Target, an SH3b domain-containing protein from Eubacteriales: MDENKKSLTGVVVNCMNLNVRKDPTQASRSLGIISSDAVVKVCDDESVSGFYKVKTGDGISGYCMSEFIKLC

Starting design, a 94-residue minibinder: QSLYARLLAAVKRDPAKIEEALRLAEEEAEKRGDEERKGWVKISDFARFILGIDPSKISEADRREIARGLGFADPGADEVPKAVLRRSARALLQ

Here is the predicted structure of the unmutated complex.
């Protein structure tokens, strides 16, 4: 993710546990779970309808349902 | 009474069931042999071991409701890390 290009900050909201998925679908394998109030980088140019492409503090890159990420 | 409500009641009545069900669910996960899923368990296995019921008695709708009750926002996937499921289940005791 290019830190100078369309990199936003997001926070996990409205859930206790949020899957970080391999592909931008609910059927895709979960790569891991992040918790409420976790801060992620959002790659807006790689996001698709209903999912943000994120990079977690733990180094996981994947897709989170956009309704559970509040952009800062 | 929904299957999730029965799960919640069972956990509150006997919290020791949480660790036993996690152990059994992990044994089931090990039988599946997926190396990418070491330390992951199925919510449906956890639930059936808590409730003492056959796997065929847990519909996809039941599993999704249970996952939501355990705090998982997008319940489409059944497998979750065991440590996360433990924390989520213990939060029901609040």
């Amino acid at each position: 993710m290019d830190e100078n290009k369309k990199s936003l900050t997001g926070v996990v909201v409205n859930c206790m546990n949020l899957n970080v998925r391999k592909d931008p679908t609910q059927a895709s394998r979960s790569l891991g779970i992040i918790s409420s109030d976790a801060v992620v980088k959002v790659c807006d140019d790689e996001s698709v309808s209903g999912f943000y492409k994120v990079k977690t503090g733990d180094g996981i890159s994947g897709y989170c349902m956009s309704e559970f990420i509040k952009l800062c | 009474q929904s299957l999730y409500a029965r799960l919640l009641a069972a956990v509150k009545r006997d919290p020791a069931k949480i660790e036993e069900a996690l152990r059994l669910a992990e044994e089931e996960a090990e039988k599946r042999g997926d190396e990418e899923r070491k330390g992951w368990v199925k919510i449906s296995d956890f639930a059936r071991f808590i409730l003492g019921i056959d796997p065929s008695k847990i519909s996809e709708a039941d599993r999704r409701e249970i996952a939501r009750g355990l705090g998982f926002a997008d319940p489409g996937a059944d497998e979750v890390p065991k440590a996360v499921l433990r924390r989520s289940a213990r939060a029901l005791l609040q």

The site comprised the target's Asn14–Asn19 stretch, Arg21, Gln26, Arg29–Ile33, Ser35, Met65 and Phe68. Binder loop residues 71–74 ran along target Cys15–Arg21, with backbone hydrogen bonds to Met16 and Asn17. Nearby, binder Asp34, Glu36 and Arg37 met target Arg29, and binder Trp40 lay across target Ser30–Gly32. All structures and binding effects described here were computed, and none was measured. Each round mutated the best design so far and was judged against it.

Round 1 tested Glu36Tyr/Leu70Asn/Gly76Glu. Glu36 had formed a salt bridge with target Arg29, while Leu70 grazed target Met16 and Asn17, and Gly76 grazed target Arg21 and Gln26. The variant underperformed in silico and could not be placed reliably. Losing the salt bridge may have contributed, but the three effects were inseparable.

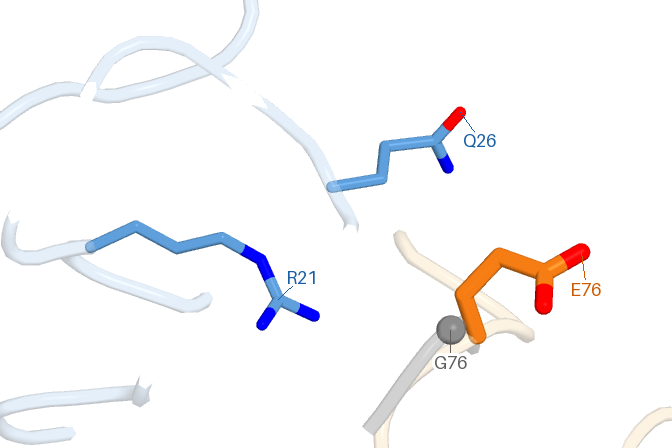
Gly76Glu near target Arg21 and Gln26, with old side chains in gray, new ones in orange and target residues in blue. These views use one predicted model apiece and draw its polar contacts as dashes; the discussion ignores those that don't recur across predictions.

In round 2, Val84Phe enlarged a helix residue that rested on target Ile33. It underperformed in silico, with no dependable pose. The ring was probably too bulky for this space.

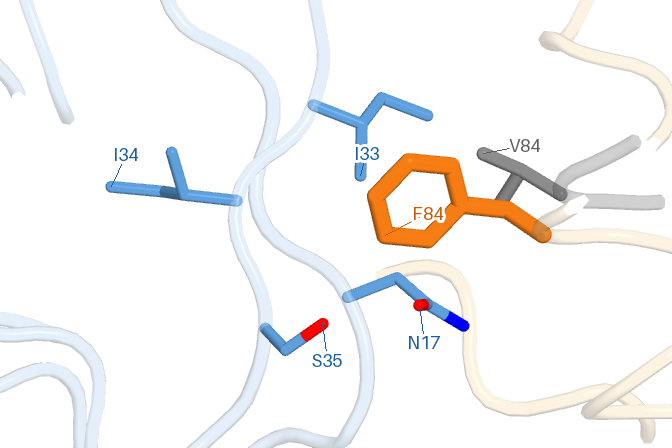
Val84Phe with target Asn17, Ile33, Ile34 and Ser35.

Round 3 introduced Ala47Val at a helix position lacking stable target contact. Predicted performance was essentially unchanged, and valine likewise stayed clear of the target. The mutation was not kept.

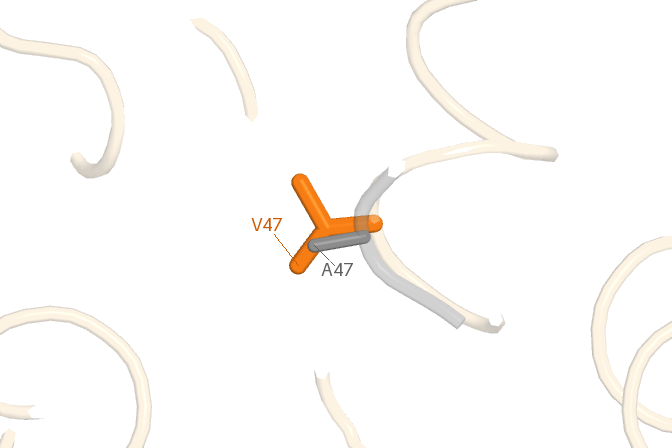
Ala47Val, with no target residue close enough to draw.

Round 4 combined Asp34Asn/Glu36Ser/Gly71Ala. Both acids had paired with target Arg29, and Gly71 had made backbone hydrogen bonds to target Met16 and Asn17. The combination underperformed sharply in silico, leaving the binding mode uncertain. Removing both of Arg29's charge partners was a plausible cause, though the alanine was not tested separately.

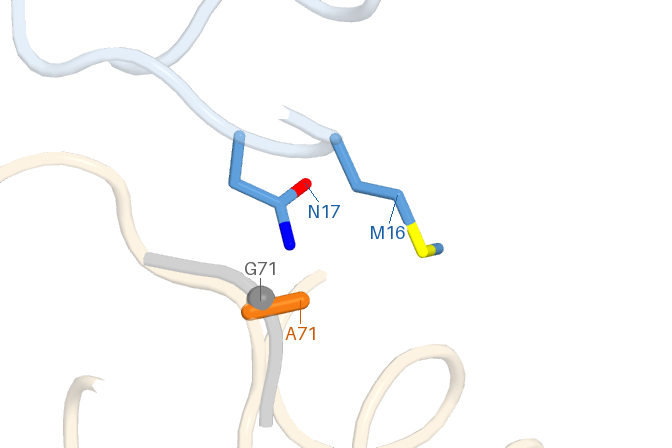
Gly71Ala beside target Met16 and Asn17.

Arg37Gln/Leu70Asp/Asp74Pro followed in round 5. Arg37 had lain against target Arg29, despite their like charges, and hydrogen-bonded to the Ser30 backbone. Leu70 sat at the interface's edge, whereas Asp74 engaged target Asn19, Arg21 and Met65. This variant underperformed by a wide margin in silico and yielded no reliable complex. Proline lacks both a charge and a backbone NH, so it may have disrupted the contacts at 74.

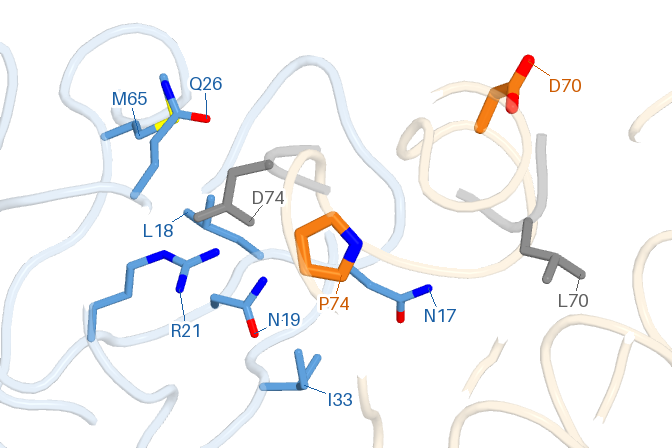
Asp74Pro and Leu70Asp, overlaid on the earlier design's pose, with target residues including Asn17, Asn19, Arg21 and Met65.

Round 6 made the single mutation Asp74Glu. The aspartate had hydrogen-bonded to target Asn19, touched Met65 and formed a salt bridge with Arg21. Glutamate outperformed it in silico and was carried forward. It kept the salt bridge and the Met65 contact and packed against Arg21, although the earlier hydrogen bonds disappeared. The extra methylene probably let the same charge sit more comfortably.

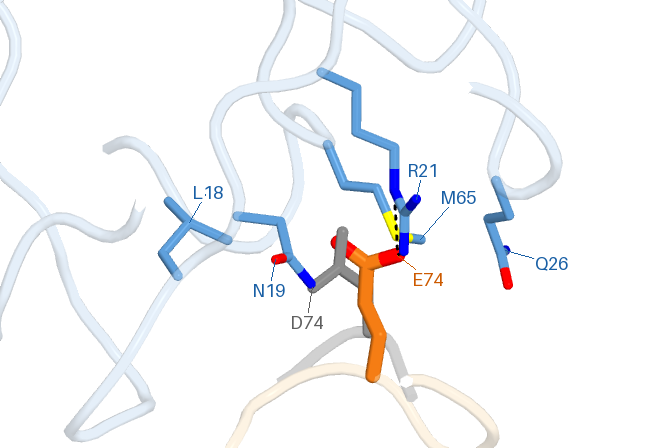
Asp74Glu among target Leu18, Asn19, Arg21, Gln26 and Met65.

In round 7, Glu36Ile/Arg37Glu/Ala77Val altered two neighbors of target Arg29 and a loop alanine that brushed target Arg21. The design underperformed heavily in silico, and no trustworthy pose emerged. An acid at 37 apparently could not make up for the lost Glu36 and Arg37 contacts, although the valine may also have mattered.

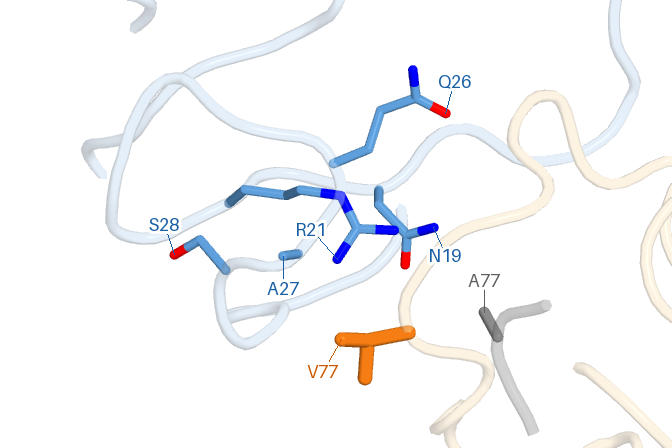
Ala77Val near target Asn19, Arg21 and Gln26–Ser28.

Round 8 tried Glu36Arg/Leu70Ile/Ala91Tyr, replacing a salt-bridge partner of target Arg29 and two helix residues in slight contact with target Met16. In silico, it greatly underperformed and lacked a well-defined pose. Charge repulsion at Arg29 was one likely reason, and crowding by the tyrosine was another possibility.

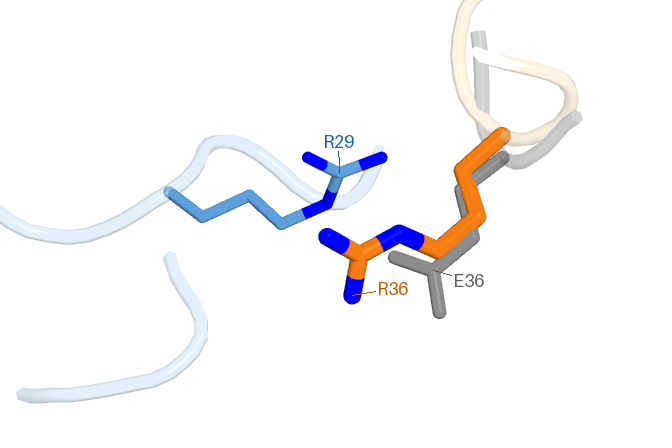
Glu36Arg beside target Arg29.

Round 9 brought together Leu7Phe/Gly71Asp/Val84Ser. Leu7 had no lasting target contact, Gly71 paired with the backbone of target Met16 and Asn17, and Val84 lay against target Asn17 and Ile33. The trio outperformed the best design so far in silico, and all three mutations were retained.

Asp71 preserved the backbone pairing, packed against target Cys15 and Met16, and added a hydrogen bond to the Met16 backbone. Ser84 made only light contact and Phe7 none. Elsewhere, binder Glu74 gained hydrogen bonds to target Asn19 and Gln26, and binder Glu36 packed against Arg29. Better anchoring of the loop could explain the gain, but no single mutation could be credited.

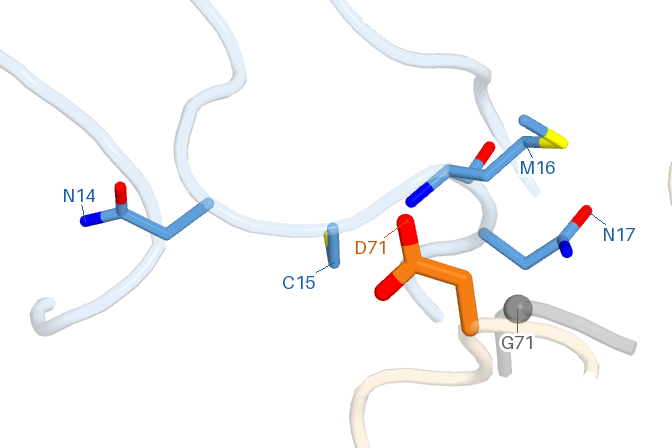
Gly71Asp alongside target Asn14, Cys15, Met16 and Asn17.

Round 10 examined Glu36Asn/Trp40Leu/Arg87Asn. Glu36 had paired with target Arg29, Trp40 covered target Ser30–Gly32, and Arg87 hydrogen-bonded to target Asn17. The variant underperformed markedly in silico and could not be positioned with confidence. Shortening all three side chains probably weakened several parts of the interface at once.

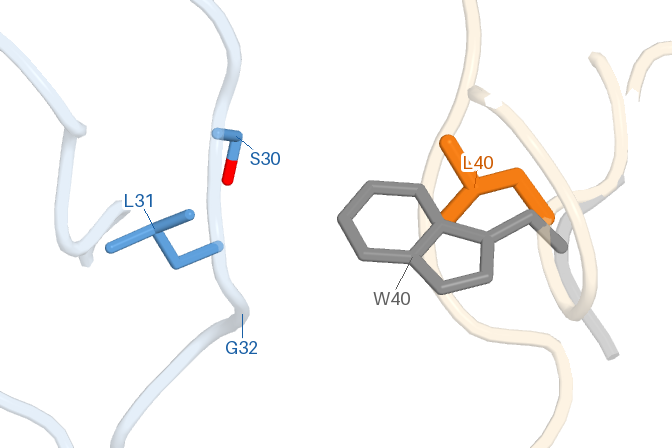
Trp40Leu, overlaid on the earlier design's pose, with target Ser30, Leu31 and Gly32.

In round 11, Phe72Leu replaced the loop ring that packed against target Asn17 and Ile33. Leucine underperformed severely in silico, giving no credible pose. Hydrophobicity alone seemed insufficient, suggesting that the ring's size and shape mattered.

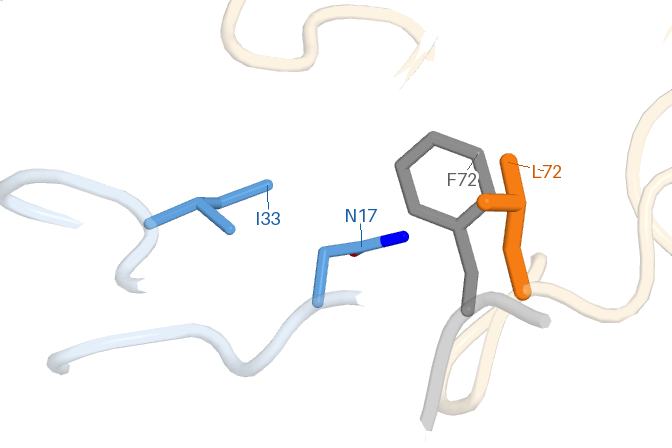
Phe72Leu with target Asn17 and Ile33.

Round 12 tested Glu36Arg/Arg37Leu/Glu74Arg. The glutamates had formed salt bridges with target Arg29 and Arg21, respectively, and Arg37 had contacted target Arg29 and Ser30. This design strongly underperformed in silico, and its placement was unresolved. Both target arginines would now have faced a new positive charge, making repulsion a likely cause.

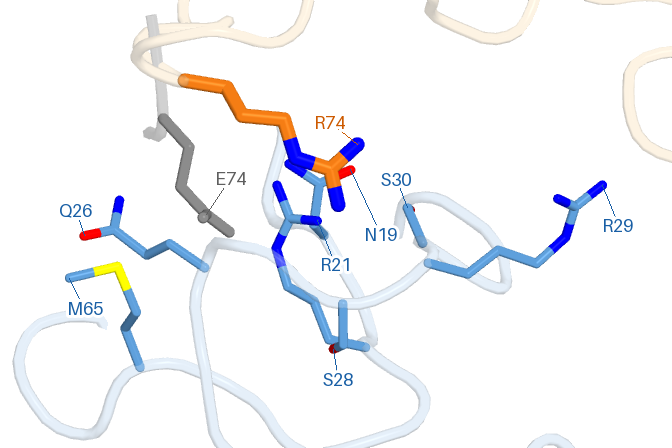
Glu74Arg, overlaid on the earlier design's pose, with target residues including Asn19, Arg21, Gln26 and Met65.

Glu74Ile, in round 13, changed only the residue that engaged target Asn19, Arg21, Gln26 and Met65. It underperformed substantially in silico, without a reliable complex. Isoleucine might still pack on methionine, but it can supply neither the salt bridge nor side-chain hydrogen bonds, which probably explained the loss.

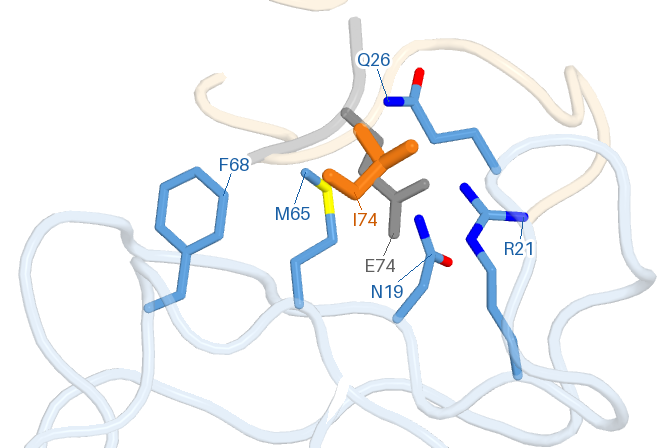
Glu74Ile among target Asn19, Arg21, Gln26, Met65 and Phe68.

Round 14 placed Ala9Arg in the first helix, where alanine had no persistent target contact. The variant performed about equally in silico and was set aside. Arginine found no steady partner on the target either.

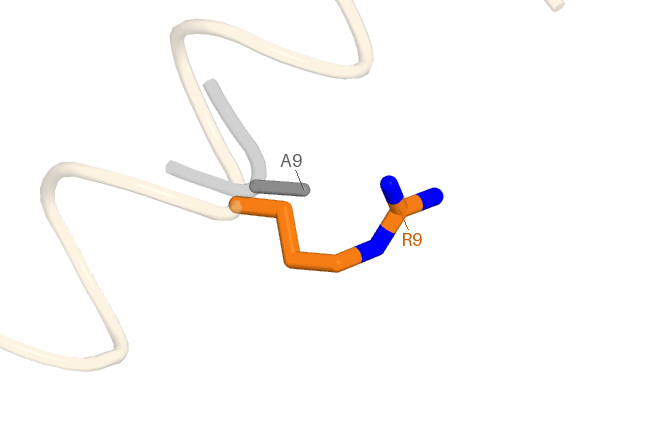
Ala9Arg, with no target residue within drawing range.

Round 15 tested Pro75Phe, at a loop position that also lacked steady target contact. The mutant underperformed by a large margin in silico. Phe75 made no stable contact, while binder Glu74 lost its packing on target Asn19 and binder Glu36 its packing on Arg29. Proline may have held the loop in shape, but the contacts alone did not explain so large a drop.

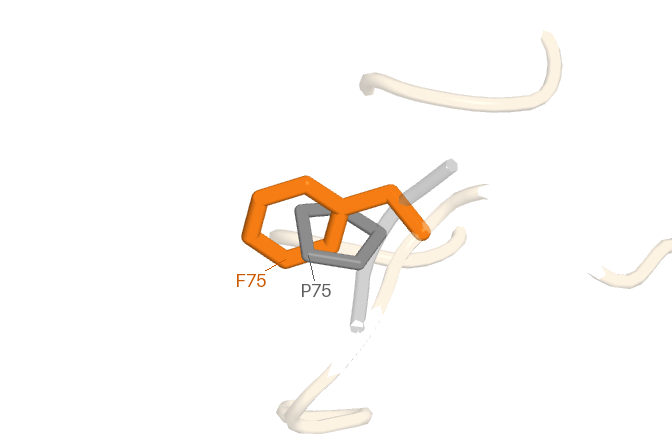
Pro75Phe, with no target residue near enough to show.

In round 16, Phe72His exchanged the ring lying on target Asn17 and Ile33 for another aromatic group. Histidine greatly underperformed in silico, and the pose became uncertain. Together with the leucine result, this suggested a need for a ring that was both large and nonpolar.

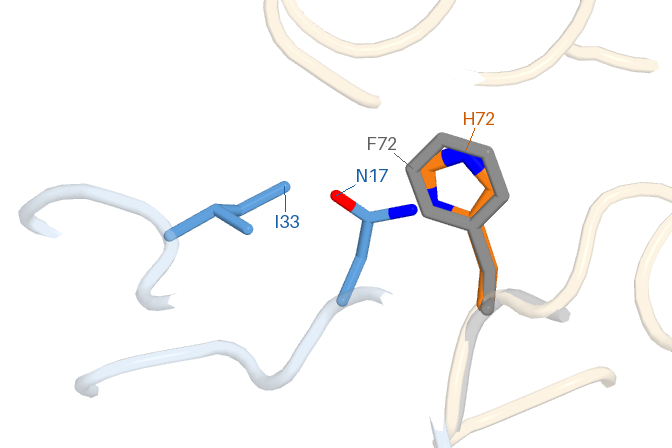
Phe72His with target Asn17 and Ile33.

Round 17 introduced Ala77Asp, where alanine had only skimmed target Asn19 and Arg21. It outperformed the best design so far by a wide margin in silico and was kept. Asp77 formed a salt bridge with Arg21, alongside that of binder Glu74. An arginine can engage more than one carboxylate, and this added pairing likely drove the gain.

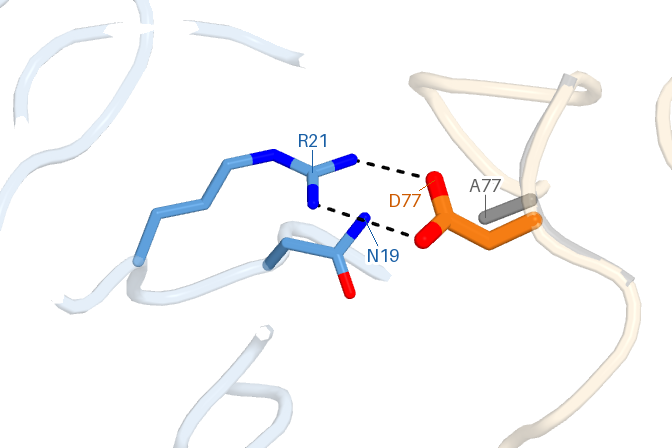
Ala77Asp near target Asn19 and Arg21.

The best design overall carried Leu7Phe/Gly71Asp/Asp74Glu/Ala77Asp/Val84Ser. It far outperformed the starting design in silico and had a confidently predicted interface.

Final design: QSLYARFLAAVKRDPAKIEEALRLAEEEAEKRGDEERKGWVKISDFARFILGIDPSKISEADRREIARGLDFAEPGDDEVPKASLRRSARALLQ

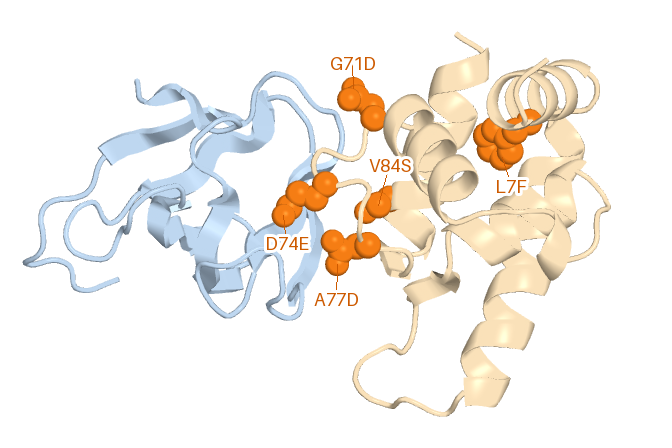
The final complex, with the target in pale blue, the binder in pale orange and side chains differing from the start as orange spheres.

The predictions favored a binder that offered acids to the target's two arginines. The clearest evidence was at Arg21, best served by glutamate at binder position 74 and aspartate at 77. Arg29 paired with binder Asp34 and Glu36. Every variant lacking Glu36 fared worse, though always with other mutations present.

The modelled interface also relied on backbone pairing of binder residues 71 and 73 with target Met16 and Asn17, with phenylalanine favored at 72 against Ile33 and proline at 75. Asp71 and a small residue at 84 suited this arrangement, although their benefits were not isolated. Binder Trp40 covered target Ser30–Gly32, and binder Arg87 and Ser88 hydrogen-bonded to Asn17, but none was tested alone. The predictions argued against bulk at 84, smaller or more polar residues at 72, replacing Pro75 with a large ring, and swapping the arginine-facing acids for neutral or positive side chains.